# Minibinder variants against a Corynebacterium cupin

The target was a cupin type-2 domain-containing protein from Corynebacterium.

Target sequence: MNDSPNPSSEQSSAHQEASHSPLIDLDLVALAPPTDPERKRPGVKRVLNGERANLILFSFAPGQTLPDHKAAHPIIVQAIRGEVNFTCGEKTVTLSPGNMVHLPAYTVHSVAAPLPEMDSDSPAQQADAQPALMLLTMLTG

Starting binder sequence: MRRLDVSKDVYAEIIEENGKLTIIVYLKDDDGNLQKYVFYVEFYDAEKKTARLTLNLTGLDDWDAFMISNSVYVAFSELGLDFSKSVEIIEN

Folding the sequences together gives this model.
Amino acid sequence: MNDSPNPSSEQSSAHQEASHSPLIDLDLVALAPPTDPERKRPGVKRVLNGERANLILFSFAPGQTLPDHKAAHPIIVQAIRGEVNFTCGEKTVTLSPGNMVHLPAYTVHSVAAPLPEMDSDSPAQQADAQPALMLLTMLTG
Amino acid sequence: MRRLDVSKDVYAEIIEENGKLTIIVYLKDDDGNLQKYVFYVEFYDAEKKTARLTLNLTGLDDWDAFMISNSVYVAFSELGLDFSKSVEIIEN
Repeated sequence: MNDSPNPSSEQSSAHQEASHSPLIDLDLVALAPPTDPERKRPGVKRVLNGERANLILFSFAPGQTLPDHKAAHPIIVQAIRGEVNFTCGEKTVTLSPGNMVHLPAYTVHSVAAPLPEMDSDSPAQQADAQPALMLLTMLTG
Repeated sequence: MRRLDVSKDVYAEIIEENGKLTIIVYLKDDDGNLQKYVFYVEFYDAEKKTARLTLNLTGLDDWDAFMISNSVYVAFSELGLDFSKSVEIIEN
């Protein structure tokens, strides 16, 4: 069964038929939200409100940020495409495909997409840069 | 009443009166105006740590919707409530 996330699946039933797969598959690149590069904040889309996990995608144009904030749950953060800078306290980690960070609940953090170097070829090239895509996994269970 | 700061521009208040639970999220918009979102929590039972909330975020900017839902997460976590089992989210 190849389903989109199903928000009504929060109801549990002992008689749910085994013939339907509980597997939820997500194409994160295809699900990437749009972003308005003239805004300070990234595009945001919840892609799963699931069992013990809440998955949220962020699309960052260059220079967009998530200012300092905290979540009620432990989090795992990873880049699916491109790079973002993840800051907690005095430490900043560059997230790119292949690495990730974990924070305990209630830990203040911020995220910033870097601006291109000032020596980039043209402003039009900067406007055409593909947004970075970041996945936030909230561990809600 | 408890106040829970989520970010510089966003905070939540938890109001528990006569066995009823209300969560208010305050969000400062780009113009500096404080927006107020009031959520009345249904079937709240503090001893069993159970509740029900339909969180209607339709028509909101996606950043605002994210920050509001995150603030409700913070409030529910403070109360020991399981957001995923307690909250149905309706969004764009």

All structures and binding effects described here were predicted by computation, not measured.

## D30E/W63Y

In the starting binder, loop residue D30 had no steady target contact, while W63 on helix 1 lay against target R41, L66 and P67. With both mutations present, the predicted hold on the target tightened greatly, and this variant became the current lead.

E30 formed a salt bridge with target R39, a hydrogen bond to the K40 backbone and a contact with R41. In a shifted pose, Y63 met target R41, P42, V44 and L66. The longer acid plausibly reached the basic loop more easily, but neither mutation was tested alone.

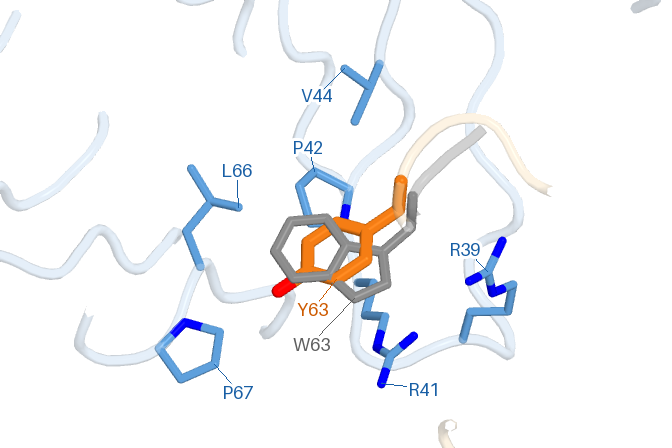
W63Y near target R41, P42, V44 and L66, with the old side chain gray, the new one orange and target residues blue. Only one of the repeated predictions is pictured each time, with dashes for its possible hydrogen bonds; only those that persist from model to model count as bonds in the text.

## S69N/E91Q

Both binder residues engaged target R46, helical S69 through a hydrogen bond and loop residue E91 through a salt bridge. Once they were replaced, the binder was predicted to bind about as before, and the current lead stayed.

N69 only grazed target R46, and Q91 had no steady contact, suggesting that both original bonds were dispensable.

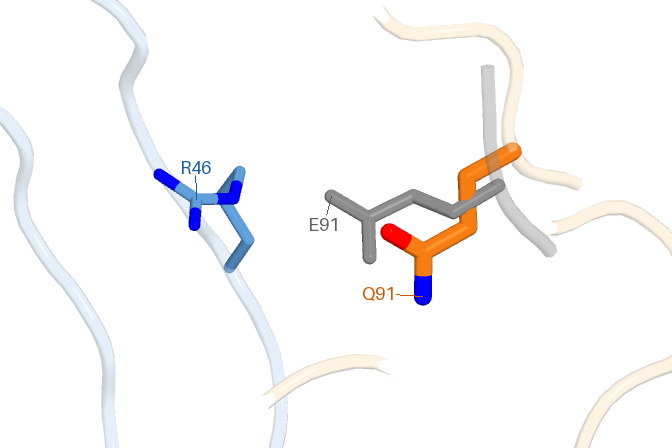
E91Q beside target R46.

## V6Q/E30D/D64Q/N92K

V6, on the binder's first strand, shared a backbone hydrogen bond with target K70, and E30 held the target's R39–R41 loop. Binder D64 and N92 had no steady contacts. When these mutations were introduced, the computed verdict was little change, and none was kept.

The pose shifted and Q6 barely reached the target, but D30 retained the salt bridge to target R39. Either acid therefore seemed workable at position 30.

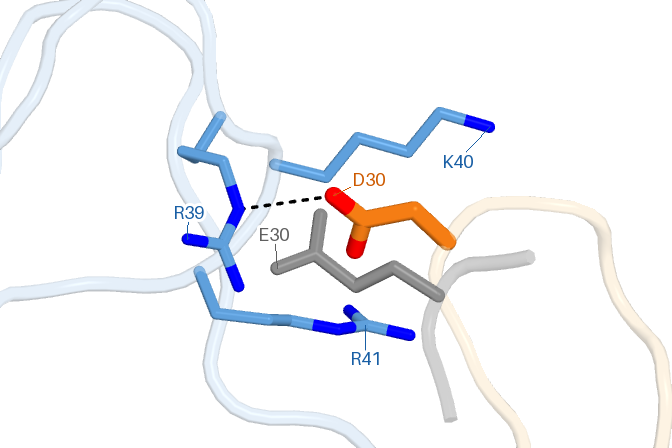
E30D with target R39, K40 and R41.

## Y63Q/E78F

Y63 rested against target R41, P42, V44 and L66, while E78, farther along the helix, brushed target Y106. In the predictions, this variant performed far worse than the current lead.

Q63 hydrogen-bonded to the target's P42 backbone but lost L66, and binder E30 lost part of its grip. F78 remained as peripheral as the glutamate had been, so removal of the ring at 63 was the likelier cause.

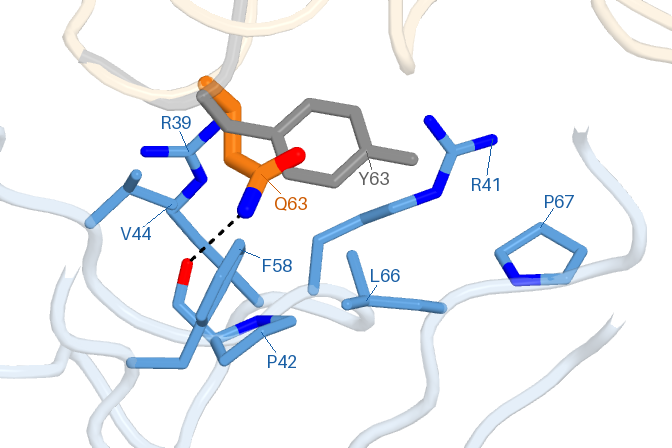
Y63Q among target R41, P42, V44 and L66.

## L27Q/E30P/Y63E/S69N

L27, on strand 3, had no steady target contact. E30 and Y63 engaged the target's basic loop, and S69 bonded to target R46. I judged this variant a heavy loser for predicted binding.

No reliable pose emerged, so contacts could not be assigned. Losing both the acid at 30 and the ring at 63 was a plausible cause, though a polar residue at 27 might also have disturbed the binder's fold.

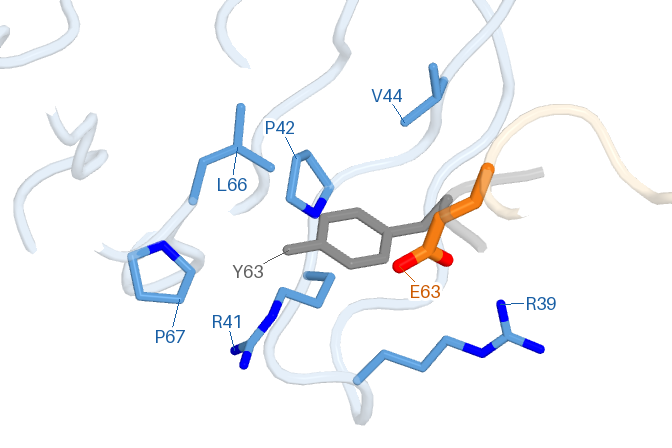
Y63E with target R41, V44, L66 and P67.

## E30D/S69I

E30 paired with target R39, and the S69 hydroxyl was positioned at target R46. With E30D/S69I in place, the modelled hold loosened, and the pair was dropped.

D30 kept the salt bridge and the bond to the target's K40 backbone. I69 scarcely touched target R46, and binder E91 no longer packed against that arginine. Since E30D had been tolerated earlier, suspicion fell on isoleucine, a branched, nonpolar residue beside a charged partner.

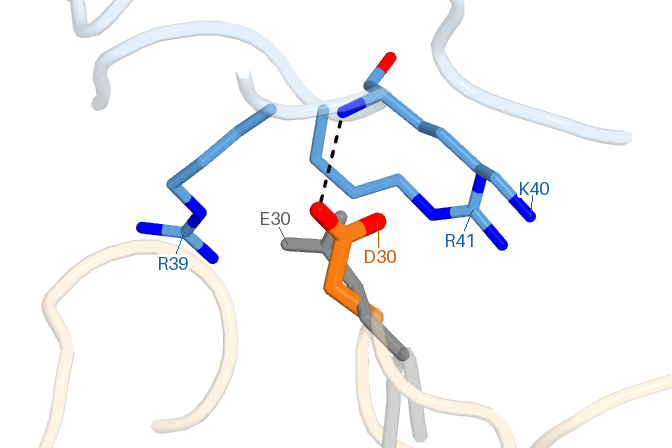
E30D alongside target R39, K40 and R41.

## D62N/S84M

Helical D62 leaned on target V44, and loop residue S84 skimmed target T140. Once both were changed, expected binding remained about the same, leaving the current lead in place.

N62 added a hydrogen bond to the target's V44 backbone and M84 settled against T140, while binder Y73 lost its bond to target N54. The gains and losses may have cancelled.

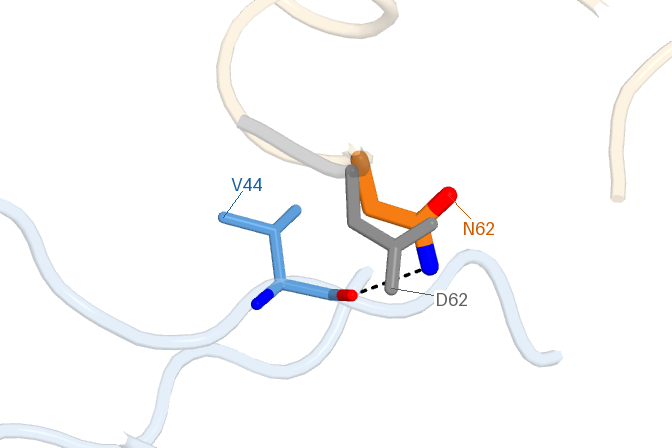
D62N next to target V44.

## D61E/F66N/V74L/E91Y

Loop acids D61 and E91 paired with target R39 and R46, respectively. On the helix, F66 covered target V44, I56, F58 and L136, and V74 touched target A72. With these mutations introduced, the computed verdict was impairment.

N66 reached only V44 of that hydrophobic patch, and the shifted binder lost its first strand's bonds to target K70. E61 and L74 gained contacts, and Y91 hydrogen-bonded to target R46. These apparently could not make up for a small polar residue on a nonpolar surface.

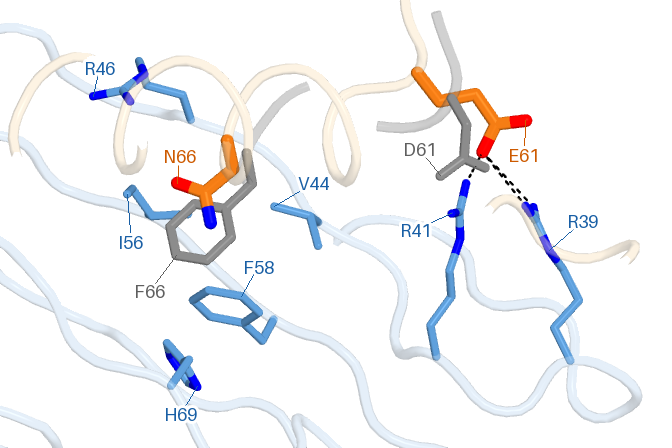
F66N and D61E with target R39, R41, V44, I56 and F58.

## Y63E/N92S

Y63 sat against target R41, P42, V44 and L66, whereas terminal N92 had no steady partner. Against the target, this variant was predicted to perform far worse than the current lead.

It gave no dependable pose. Position 92 had changed earlier without evident harm, which pointed to Y63E. Even near target arginines, an acid seemed unable to replace aromatic packing.

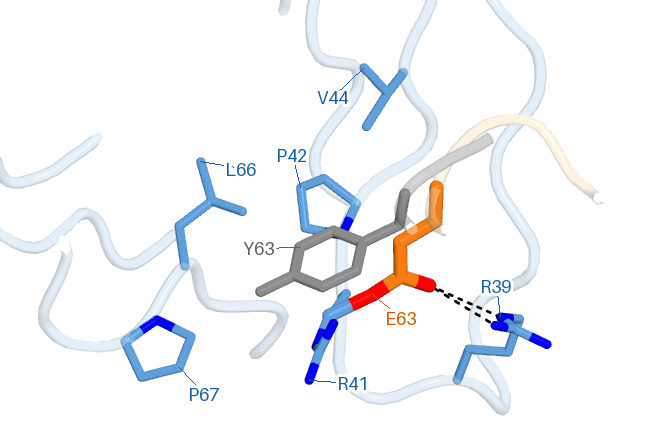
Y63E shown with target R39, R41, P42 and V44.

## E30R/E91D

E30 and E91 formed salt bridges with target R39 and R46, respectively. I rated this pair a loser for predicted binding.

D91 preserved its salt bridge, but R30 placed a positive charge near target R39. The pose shifted, and the helix lost contacts with target R46, H69 and A71. Repulsion at position 30 was the simplest reading.

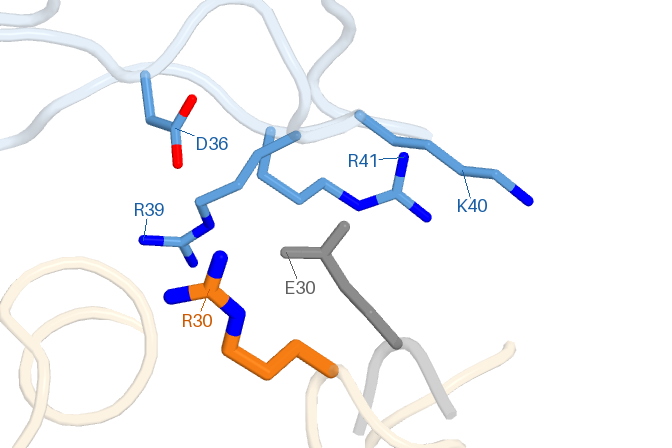
E30R near target D36, R39, K40 and R41.

## D5Y/Y63Q/F66W/S69D

Strand residue D5 made a backbone hydrogen bond with target K70. Y63 and F66 covered the target surface around V44, and S69 bonded to target R46. With all four mutations present, the predicted hold weakened.

Y5 barely met target K70, and Q63 lost target P42 and L66. W66 exchanged target L136 for H69, while D69 gained a salt bridge to R46 in the shifted pose. Losing Y63 again looked costly, although its share could not be separated.

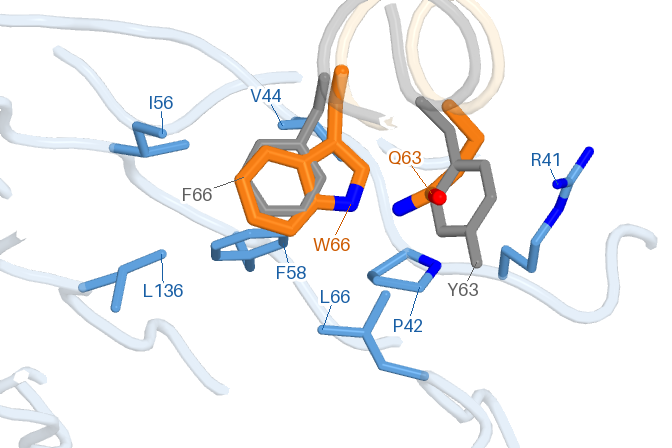
F66W and Y63Q with target R41, V44, I56 and F58.

## S7G/D62G

S7, on the first strand, touched target H69, and helical D62 touched target V44. Once both became glycine, the binder was predicted to bind more tightly, and this variant became the current lead.

Neither glycine made much contact. However, binder K8 gained a backbone-to-backbone hydrogen bond with target D68 and packed against P67, while binder Y73 lost target N54 and H73. Removing side chains may have let the main chain settle against the target loop, though either mutation could have been responsible.

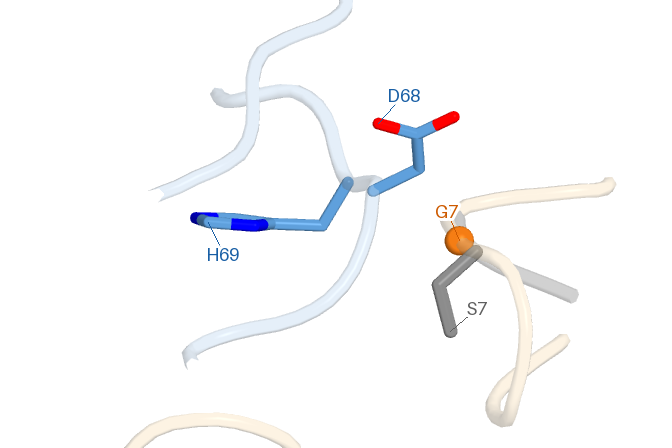
S7G beside target D68 and H69.

## S69D/F83N

S69 hydrogen-bonded to target R46, and loop residue F83 lay against target H73 and T140. When the pair was introduced, the verdict for predicted binding was essentially no change, and it was not carried forward.

D69 formed a salt bridge with target R46, and N83 a hydrogen bond with target H73. These polar contacts possibly offset the lost ring packing.

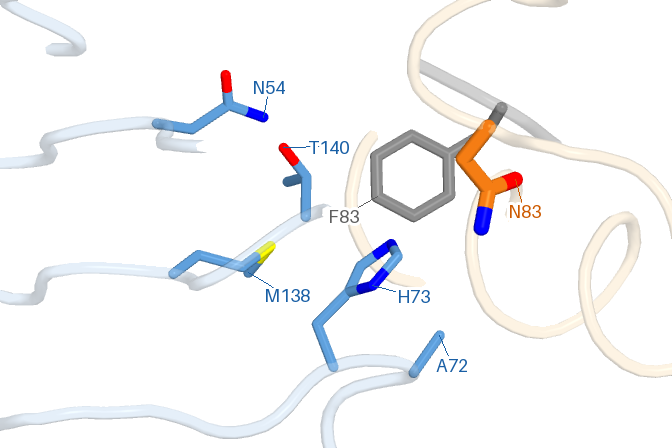
F83N near target H73 and T140.

## V6N/D9L/F66I/Y73R

V6 bonded to the target's K70 backbone, and loop residue D9 paired with target R41. F66 covered the hydrophobic patch, and helical Y73 touched target M138. In the model, this variant performed on par with the current lead, which was retained.

N6 kept the backbone bond, and L9 traded the salt bridge for target P67. R73 met target N54 and M138 but approached the like-charged R46. I66 still reached target V44 and I56, hinting that an aliphatic residue could serve there in this combination.

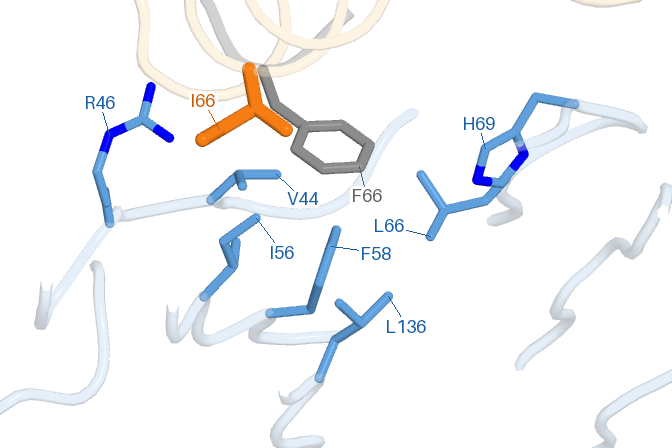
F66I among target V44, R46, I56 and F58.

## G7P/D9S/E30R/V74I

G7 lay lightly against target D68 and H69. D9 and E30 paired with target R41 and R39, respectively, and V74 touched target A72. I called this set a major loser for predicted binding.

Both salt bridges vanished, as did the backbone bonds from binder V6 and K8 to target K70 and D68. R30 found a hydrogen bond to target T35, and I74 added target K70. Proline probably distorted the strand pairing, compounding the loss of the acids.

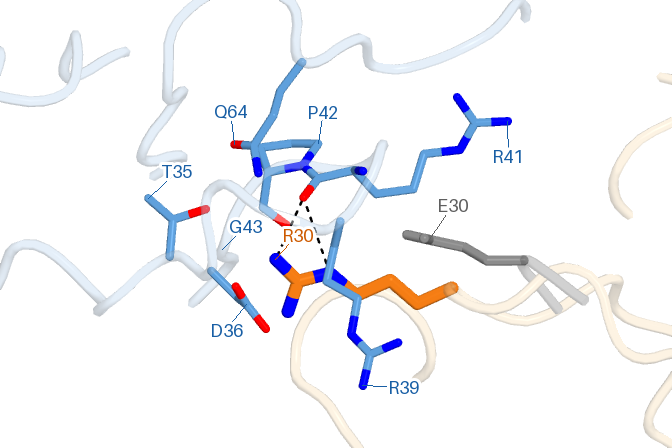
E30R, with the old binder laid onto the new pose, near target T35, R39 and R41.

## D9E/D61N/Y73D/V74I

D9 and D61 formed salt bridges with target R41 and R39, respectively, while Y73 touched target M138 and V74 touched target A72. With these mutations present, the predicted hold tightened, and the variant became the current lead.

E9 kept its salt bridge and added target P67, D73 hydrogen-bonded to target H73, and I74 spread across target K70, A71 and A72. These gains seemingly outweighed the salt bridge lost at 61, but no single mutation could be credited.

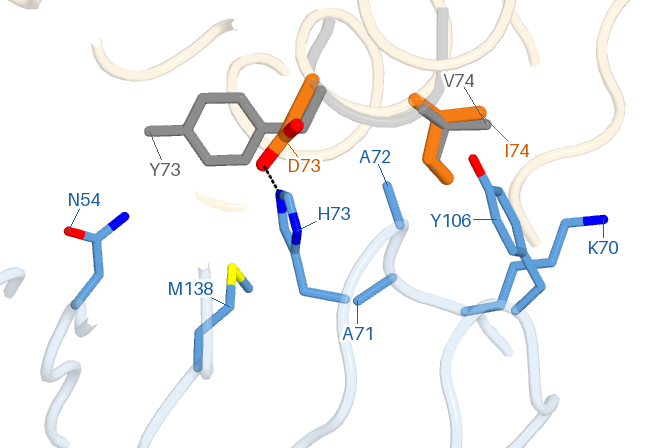
V74I and Y73D with target K70, A71, A72 and H73.

## F66L/I89T/E91D/N92E

F66 contacted target V44, F58, H69 and L136. I89, on strand 6, and E91 both engaged target R46, while N92 had no steady contact. Once these mutations were made, the binder was predicted to bind more loosely, and the current lead stood.

L66 gained target I56 but lost H69 and L136. Binder T89, D91 and S69 all lost their hold on target R46. Thinner hydrophobic coverage and the release of that arginine may both have contributed.

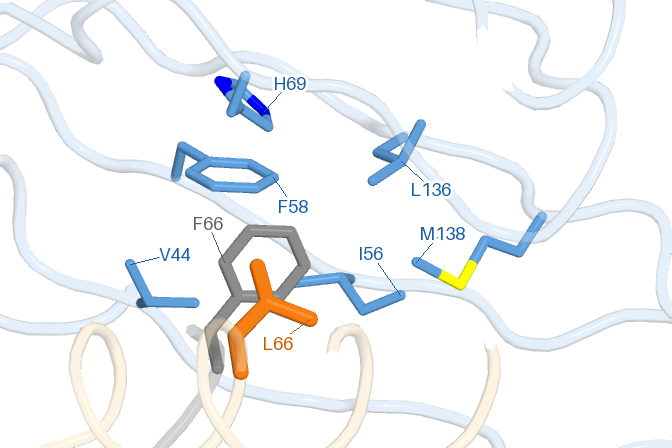
F66L among target V44, I56, F58, H69 and L136.

## The best design and what the target wanted

The best design carried S7G/D9E/D30E/D61N/D62G/W63Y/Y73D/V74I. Its predicted binding was far better than that of the starting binder, and its interface was modelled with confidence.

Final binder sequence: MRRLDVGKEVYAEIIEENGKLTIIVYLKDEDGNLQKYVFYVEFYDAEKKTARLTLNLTGLNGYDAFMISNSVDIAFSELGLDFSKSVEIIEN

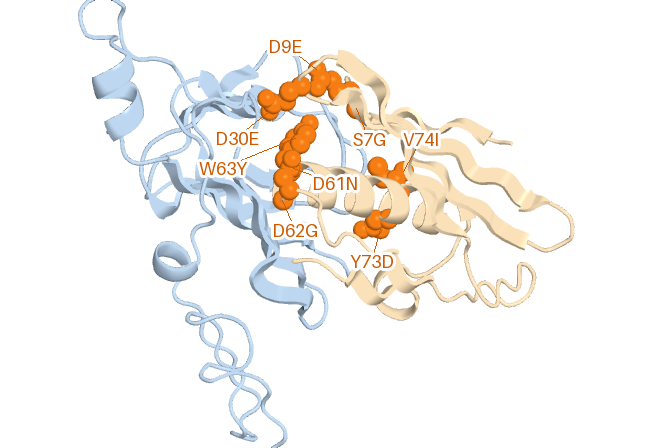
The final complex, with the target pale blue, the binder pale orange and side chains that differ from the start as orange spheres.

Although mutations always came in groups, the predictions favored a helix with tyrosine at 63, against target R41, L66 and P67, and a hydrophobic residue at 66, over target V44 and F58. Phenylalanine was the best-supported choice at 66, with isoleucine tolerated in one combination. They also favored acids at binder 9 and 30 facing the target's basic loop, and a first strand able to pair with the backbone of target D68 and K70. Glycines at 7 and 62 were favored together, as were D73 and I74 within their group.

Around target R46, the predictions tolerated serine, asparagine or aspartate at binder 69 and the loss of the E91 salt bridge, with I89 still present. They disfavored variants carrying glutamine or glutamate at 63, arginine or proline at 30, proline at 7, isoleucine at 69, or asparagine, tryptophan or leucine at 66.